Designing a minibinder against a TrmB domain protein

A tyrosine lies amid the helices that form the binding site on our target, a bacterial transcription regulator TrmB N-terminal domain-containing protein. Around it are small side chains, several hydrophobic ones and an arginine. A 72-residue minibinder meets this surface with its first and third helices. All structures and binding effects described here come from computation, and none has been measured.

Target sequence: MDKQYCSYLAQCKLKSTEYRIILMLLVKSYTSSQLVKELGCMKNNTDKYIKNLKSHGLIEIDRIEGANKFYKPVTDIKKLTAIMPGQMKIE

Starting binder: SEEEERAEISELLVEGNEGIQLAKDGRLAEARRIARRLRRAYRRFRGRKSFQEKAIKLLLFAETLEKAIANQ

This is the structural model for those sequences.
């Protein structure tokens, strides 16, 4: 795993649940329903966190199996620094 | 100093990501050592106001890594 990504993630301003979601996705890909089950959070709250992470470019779809979307973290630091304005310089 | 302590925490969080890879590779003893270091750091910093957010990150990482180890 890229050391620059790890440093970026350590410094990123995230809610605790958003950070936990990213950590879970570093272990393996999950669907939103699987994340709801593992987190024990309300489905609507979990979907909101996923939407926010996706809109900020921190997670993306890994694969689709039927109707199920599996997510993974975006770990390419070049994508992360280009998409999120106001982030501290990493170079 | 607090600056040195922030750097120490950042390095531990980076090691946490290595721990995830170790657990995925089945190197569970090595991953477990990292999880213990993350928990020790959590206990060291959890009562300090300037480190409250970072202490939570250490705990969440330790818990996630421990679960990944247990699921191997």
């Amino acid at each position: 795993m890229d050391k620059q990504y790890c440093s970026y993630l350590a410094q990123c301003k995230l809610k605790s649940t958003e950070y936990r979601i990213i950590l879970m996705l570093l272990v393996k890909s999950y669907t939103s329903s699987q994340l709801v089950k593992e987190l024990g959070c309300m489905k609507n709250n979990t979907d909101k966190y996923i939407k926010n992470l996706k809109s900020h470019g921190l997670i993306e779809i890994d694969r689709i199996e039927g109707a199920n979307k599996f997510y993974k973290p975006v770990t390419d630091i070049k994508k992360l620094t280009a998409i999120m304005p106001g982030q501290m310089k990493i170079e | 100093s607090e600056e040195e302590e922030r750097a120490e925490i950042s390095e531990l969080l980076v090691e946490g990501n290595e721990g995830i890879q170790l657990a995925k590779d089945g190197r569970l003893a090595e991953a477990r050592r990292i999880a213990r270091r993350l928990r020790r750091a959590y206990r060291r910093f959890r009562g300090r106001k300037s480190f409250q957010e970072k202490a939570i990150k250490l705990l969440l990482f330790a818990e996630t890594l421990e679960k990944a180890i247990a699921n191997q």

Each trial makes one or two replacements in the incumbent, the best design so far, and is judged against it. Target residues are always identified as such; all others belong to the binder.

1. Problem: In the first helix, Asn17 touches target Met1 and Cys6; in the third, Leu60 rests on target Ser16 and Tyr19. What follows from Asn17 to Ile together with Leu60 to Trp? Solution: The pair is predicted to strengthen binding, and the variant becomes the incumbent. Ile17 additionally reaches target Leu9 and Ala10, and Trp60 adds target Arg20, which loses its salt bridge with binder Glu63. Isoleucine probably suits its largely nonpolar surroundings better than an amide does, though neither replacement is tested alone.

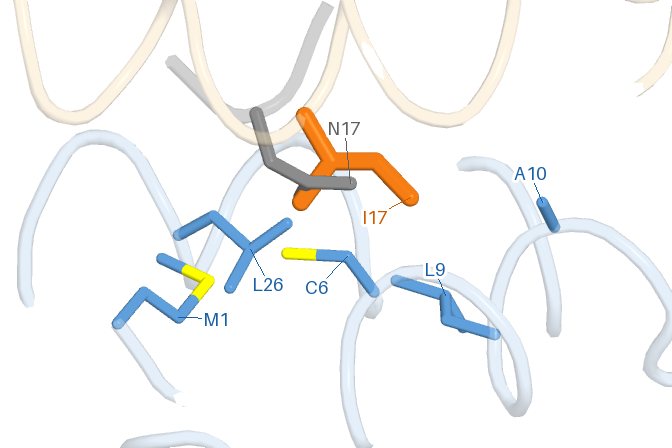
Asn17 to Ile, with the old side chain gray, the new one orange, and target Met1, Cys6, Leu9 and Ala10 blue. Throughout, dashed lines are the polar contacts of just the one model drawn; the text goes by what most predictions agree on, which may be fewer bonds.

2. Problem: Phe61, in the third helix, lies against target Tyr19 and Leu23. How does Phe61 to Glu fare? Solution: By the model, this design is more likely to bind, so Glu61 is carried forward. It keeps both neighbors and hydrogen bonds to the tyrosine, while Glu63 regains its salt bridge with target Arg20. The gain may come from the polar contacts, from removing a ring too bulky for the spot, or from both.

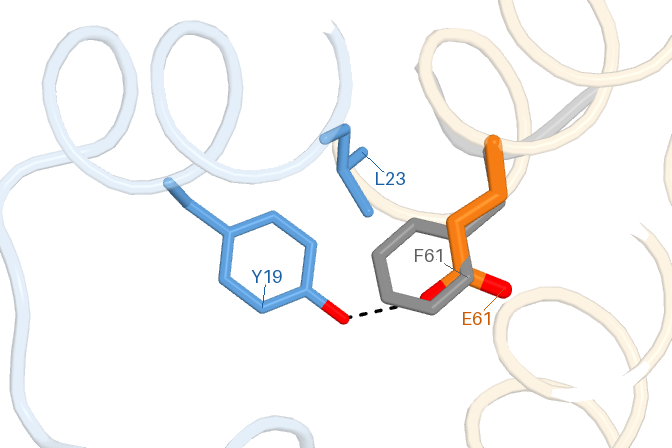
Phe61 to Glu beside target Tyr19 and Leu23.

3. Problem: Along the first helix, Glu18 touches target Cys6 and Gln21 touches target Met1. What do Glu18 to Gln and Gln21 to Ile do? Solution: Together they are predicted to weaken binding, and the incumbent stays. Each new residue keeps the old partner, but Ile20 loses target Val27. That small shift does not clearly explain the result or single out either replacement.

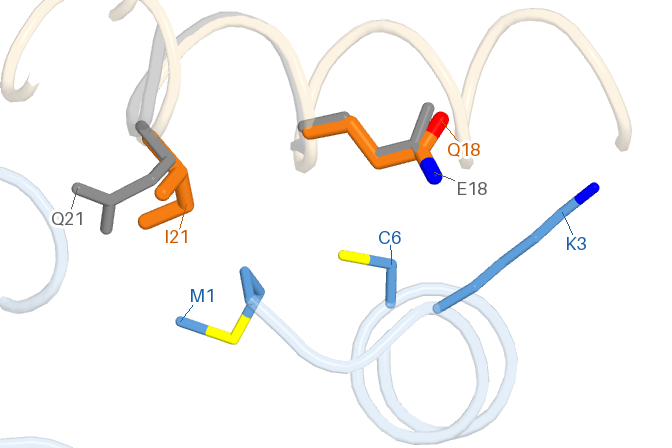
Glu18 to Gln and Gln21 to Ile near target Met1, Lys3 and Cys6.

4. Problem: Leu13, in the first helix, only grazes target Ala10 and Tyr19, while Glu61 hydrogen bonds to that tyrosine. What happens with Leu13 to Trp and Glu61 to Lys? Solution: The combination is predicted to be very harmful and is dropped. The model cannot place the binder reliably, so there are no new contacts to read. Crowding by tryptophan and the reversal of charge at position 61 are both plausible causes.

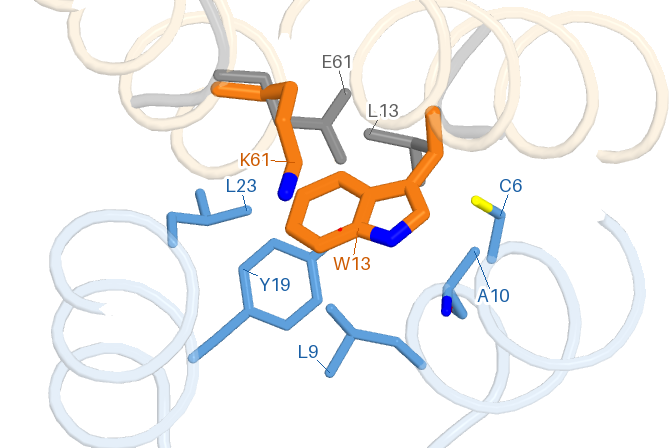
Leu13 to Trp and Glu61 to Lys, overlaid on the incumbent's pose near target Ala10, Tyr19 and Leu23.

5. Problem: Ile20, in the first helix, meets target Leu26 and Val27, and Glu61 meets target Tyr19 and Leu23. What is the effect of Ile20 to Ala with Glu61 to Ala? Solution: Predicted binding is about the same, and the incumbent remains. Ala20 retains target Leu26, and Ala61 touches target Tyr19 without a hydrogen bond. The backbone of Leu13 now bonds to that tyrosine and Ile17 reaches target Leu23, which may compensate. The glutamate's hydrogen bond thus appears dispensable in this setting.

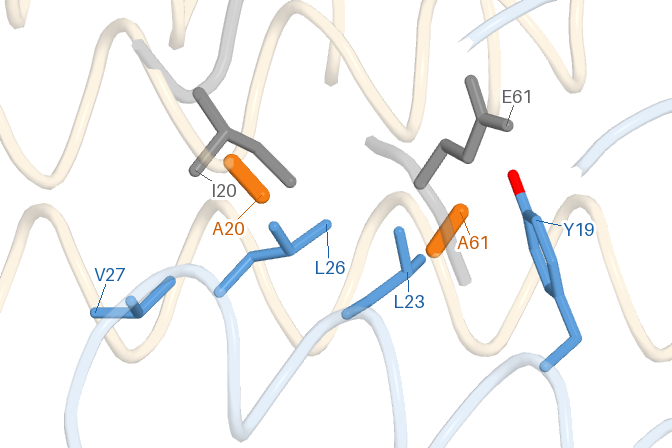
Ile20 to Ala and Glu61 to Ala with target Tyr19, Leu23, Leu26 and Val27.

6. Problem: In the incumbent's third helix, Trp60 lies on target Ser16, Thr17 and Arg20, and Thr64 on target Leu23. Where do Trp60 to Leu and Thr64 to Ile lead? Solution: They are predicted to be helpful, and both enter the incumbent. Leu60 contacts target Ser16, Tyr19 and Arg20, while Ile64 stays on target Leu23, now joined by binder Ile20. Lys57 gains hydrogen bonds to the backbone of target Ala10 and Cys12. Isoleucine may match its leucine neighbor better, and the smaller residue at 60 may let the helix settle, but their shares cannot be separated.

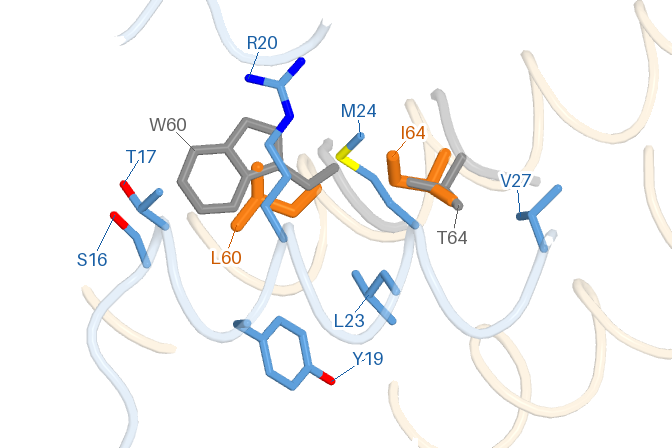
Trp60 to Leu and Thr64 to Ile against target Ser16, Tyr19, Arg20 and Leu23.

7. Problem: Gln21 contacts target Met1, and Lys67, in the third helix, sits near the likewise positive target Arg20. What comes of Gln21 to Glu and Lys67 to Arg? Solution: The replacements are predicted to be harmless but bring no gain, so neither is kept. Glu21 still touches the methionine, and Arg67 leaves a positive charge beside the target's arginine, which probably explains why so little changes.

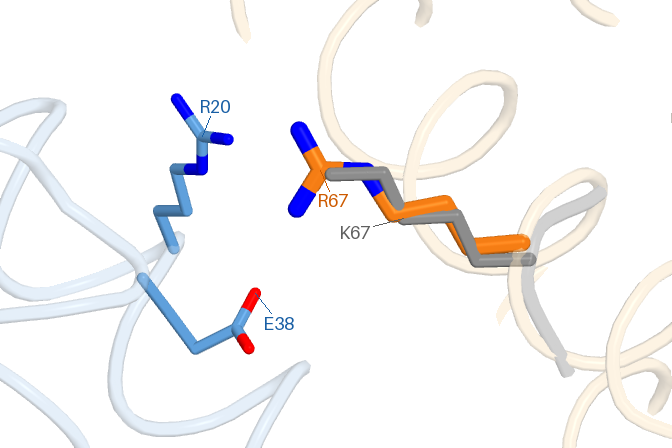
Lys67 to Arg near target Arg20 and Glu38.

8. Problem: Ile17 sits among target Met1, Cys6, Leu9 and Ala10, and Glu61 bonds to target Tyr19. How does the design respond to Ile17 to Phe and Glu61 to Arg? Solution: It is far less likely to bind, by the model, and is set aside. No trustworthy arrangement of the complex emerges. The ring may be too large for position 17, or a long, positive side chain may be unwelcome at 61, as trial 4 also suggests.

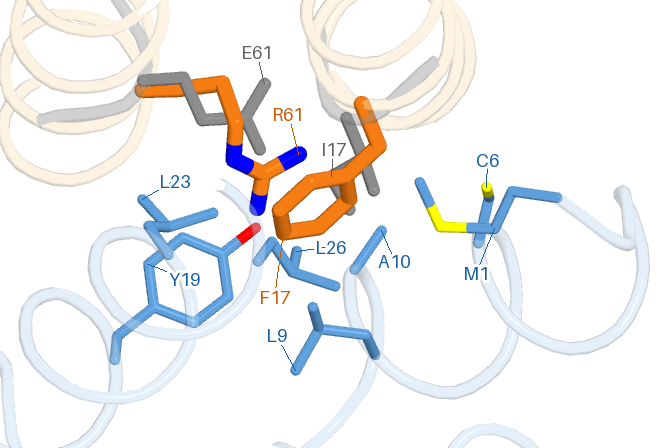
Ile17 to Phe and Glu61 to Arg, superimposed on the incumbent's pose by target Cys6, Leu9, Ala10 and Tyr19.

9. Problem: From the third helix, Lys57 lies along target Tyr19 and hydrogen bonds to the backbone of target Ala10 and Cys12. What does Lys57 to Ile do? Solution: It is predicted to weaken binding, so lysine stays. Ile57 touches target Ser16 and Tyr19, but the backbone bonds vanish, and Val14 loses target Lys3. A hydrocarbon side chain cannot donate hydrogen bonds to carbonyl oxygens, which is the likely cost.

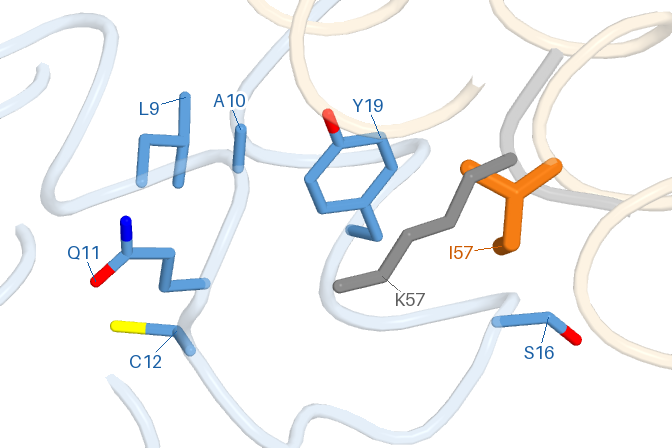
Lys57 to Ile with target Ala10, Cys12, Ser16 and Tyr19.

10. Problem: Lys24, in the first helix, bonds to the backbone of target Leu26 and touches target Val27; Glu61 contacts target Tyr19 and Leu23. What about Lys24 to Met with Glu61 to Trp? Solution: Much weaker binding is predicted, and the incumbent holds. Both new residues keep the packing partners but give up the hydrogen bonds. Ile20 also loses target Val27, and Leu60 loses target Ser16. Either the missing bonds or the bulk of tryptophan could be responsible.

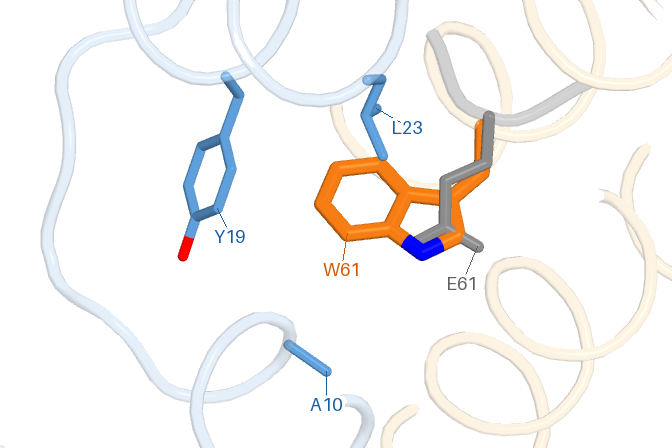
Glu61 to Trp beside target Ala10, Tyr19 and Leu23.

11. Problem: Gln21 leans on target Met1. What does the model make of Gln21 to Val? Solution: The design is about as likely to bind as before, and glutamine is retained. Val21 touches the same methionine, although Ile17 no longer does. This contact at the tip of the target chain seems to demand no particular chemistry.

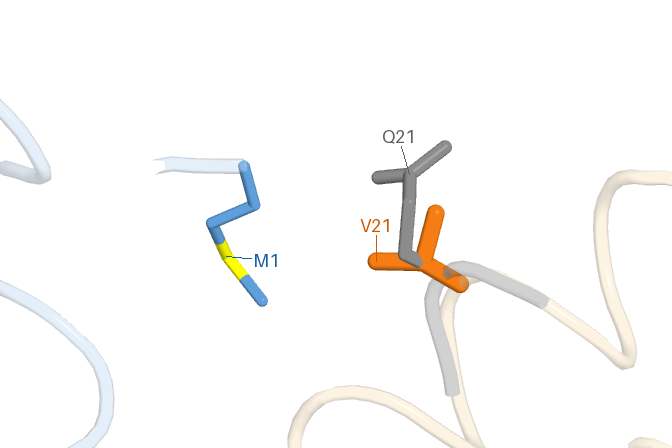
Gln21 to Val next to target Met1.

12. Problem: Ile64 rests against target Leu23. What follows from Ile64 to Val? Solution: The replacement is predicted to be neutral, leaving the incumbent unchanged. Val64 contacts target Leu23 and Met24. Both side chains are branched and nonpolar, so they probably cover this patch about equally well.

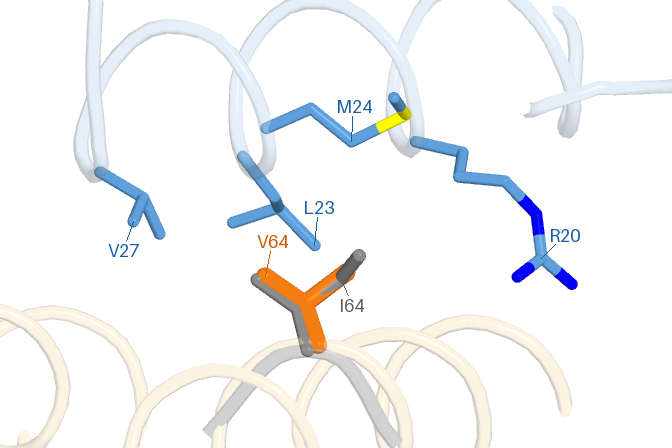
Ile64 to Val among target Arg20, Leu23, Met24 and Val27.

13. Problem: Val14, in the first helix, touches target Lys3, Cys6 and Ser7, while Lys57 bonds to the backbone of target Ala10 and Cys12. How do Val14 to Asn and Lys57 to Met fare? Solution: They are predicted to weaken binding greatly and are discarded. The binder docks differently, with Asn14 hydrogen bonding to target Arg20 and Met57 lying on target Leu23 and Met24. Losing a nonpolar contact and the lysine's bonds together may remove what holds the original alignment.

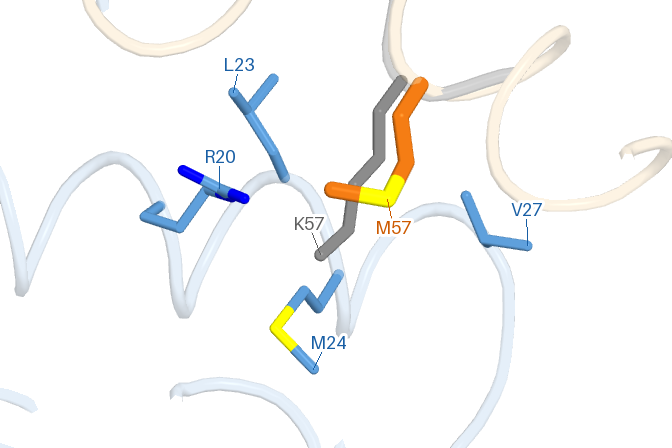
Lys57 to Met near target Arg20, Leu23 and Met24, with the old binder overlaid on the new pose.

14. Problem: Glu61 touches target Leu23 and hydrogen bonds to target Tyr19. What is the effect of Glu61 to Tyr alone? Solution: By the model, binding becomes far less likely, so glutamate stays. Tyr61 keeps the leucine but loses the target's tyrosine. Lys57 now bonds to target Tyr19 and releases the backbone of target Cys12. A ring at 61 apparently disturbs its neighbors, in line with trial 2.

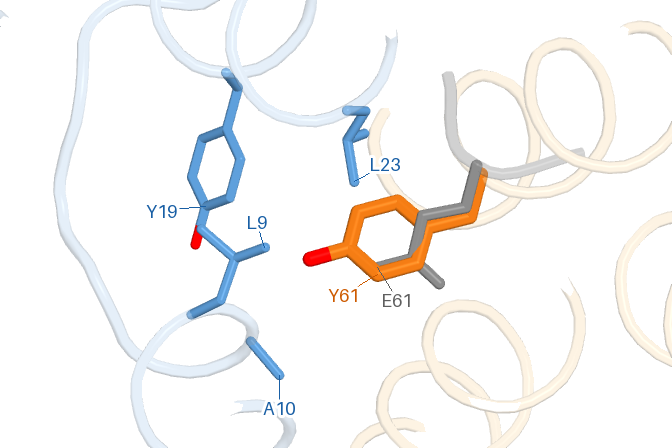
Glu61 to Tyr with target Leu9, Ala10, Tyr19 and Leu23.

15. Problem: Ile20 contacts target Leu23, Leu26 and Val27, and Ile56, in the third helix, just brushes target Ser16. What happens with Ile20 to Arg and Ile56 to Tyr? Solution: The pair is predicted to be highly harmful and is not kept. Tyr56 rests on the serine. Arg20 bonds to the backbone of target Leu26 but leaves target Leu23, while Lys24 loses its own backbone bond and its contact with target Val27. A charge on this hydrophobic patch is a likely cause, though Tyr56 may contribute.

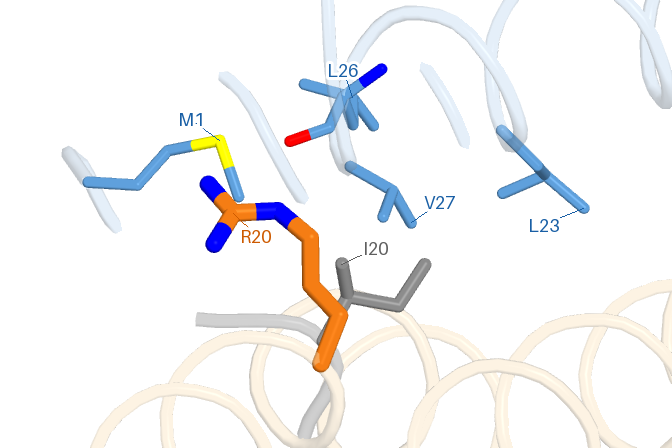
Ile20 to Arg against target Leu23, Leu26 and Val27.

16. Problem: Ile17 reaches target Met1, Cys6, Leu9 and Ala10, and Leu60 spans target Ser16, Tyr19 and Arg20. Where do Ile17 to Ala and Leu60 to Ala lead? Solution: Predicted binding weakens, and the incumbent stands. Ala17 keeps only target Cys6, and Ala60 only target Arg20. Lys57 trades its usual backbone partners for target Leu14. Methyl groups are probably too short to fill one or both spaces.

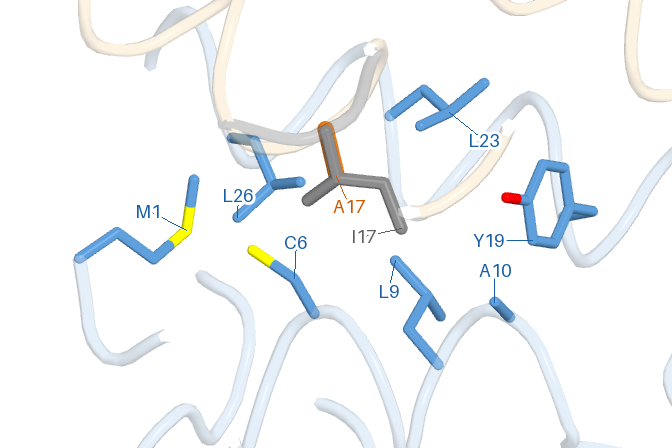
Ile17 to Ala amid target Met1, Cys6, Leu9 and Ala10.

17. Problem: Glu61 lies against target Tyr19 and Leu23, bonding to the former. What does Glu61 to Trp do with Lys24 left in place? Solution: It is predicted to weaken binding sharply and is rejected. Trp61 touches both residues without the hydrogen bond, while Ile17 loses target Met1 and Leu60 loses target Ser16. Tryptophan alone can therefore account for a loss like that in trial 10, probably through its bulk.

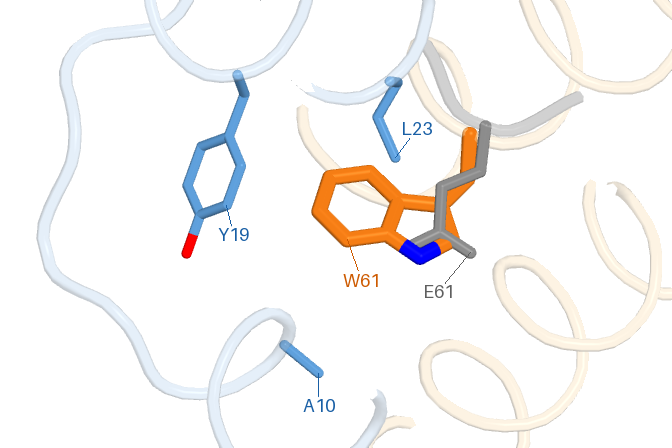
Glu61 to Trp near target Ala10, Tyr19 and Leu23.

18. Problem: Leu13 hardly reaches target Ala10, and Ile20 covers target Leu23, Leu26 and Val27. What comes of Leu13 to Val with Ile20 to Leu? Solution: The model predicts little change in binding, and neither is adopted. Val13 settles on the alanine, and Leu20 keeps both target leucines but not the valine. These conservative replacements seem to exchange one set of modest contacts for another.

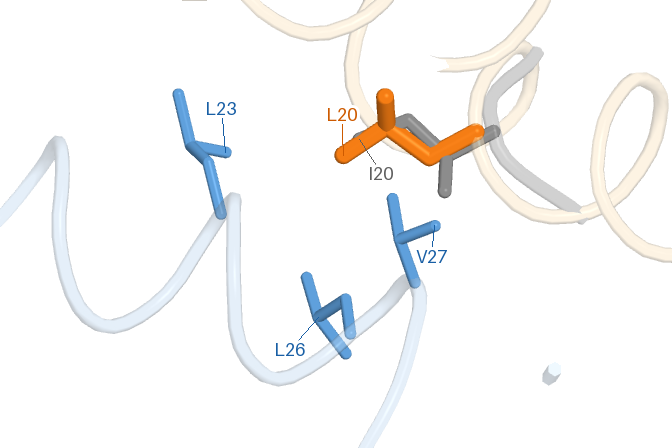
Ile20 to Leu beside target Leu23, Leu26 and Val27.

The best design overall is the incumbent from trial 6, which is predicted to bind far better than the start. It carries Asn17 to Ile, Phe61 to Glu and Thr64 to Ile, with position 60 back at leucine.

Final binder: SEEEERAEISELLVEGIEGIQLAKDGRLAEARRIARRLRRAYRRFRGRKSFQEKAIKLLLEAEILEKAIANQ

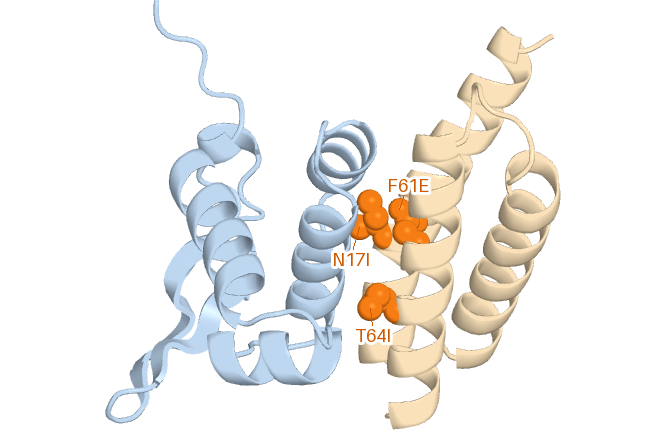
The final complex, with the target pale blue, the binder pale orange and the side chains that differ from the start as orange spheres.

What, then, does this target want? On the binder's first helix, the predictions favor medium-sized aliphatic side chains: isoleucine at 17 against target Cys6, Leu9 and Ala10, and isoleucine or leucine at 20 against target Leu23 and Leu26. Val14 and Lys24 flank them, though neither is varied alone, and position 21 accepts several kinds of residue.

On the third helix, the predictions favor lysine at 57 to bond with the target backbone, leucine at 60, and isoleucine or valine at 64 over target Leu23. Position 61, facing target Tyr19, does well with glutamate and tolerates alanine in the one pairing tried. The clearest things to avoid, by the model, are an aromatic ring at 61 and a nonpolar residue in place of Lys57. Paired replacements also warn, less directly, against positive charge at 20 or 61, large rings at 13 or 17, and trimming both 17 and 60 to alanine.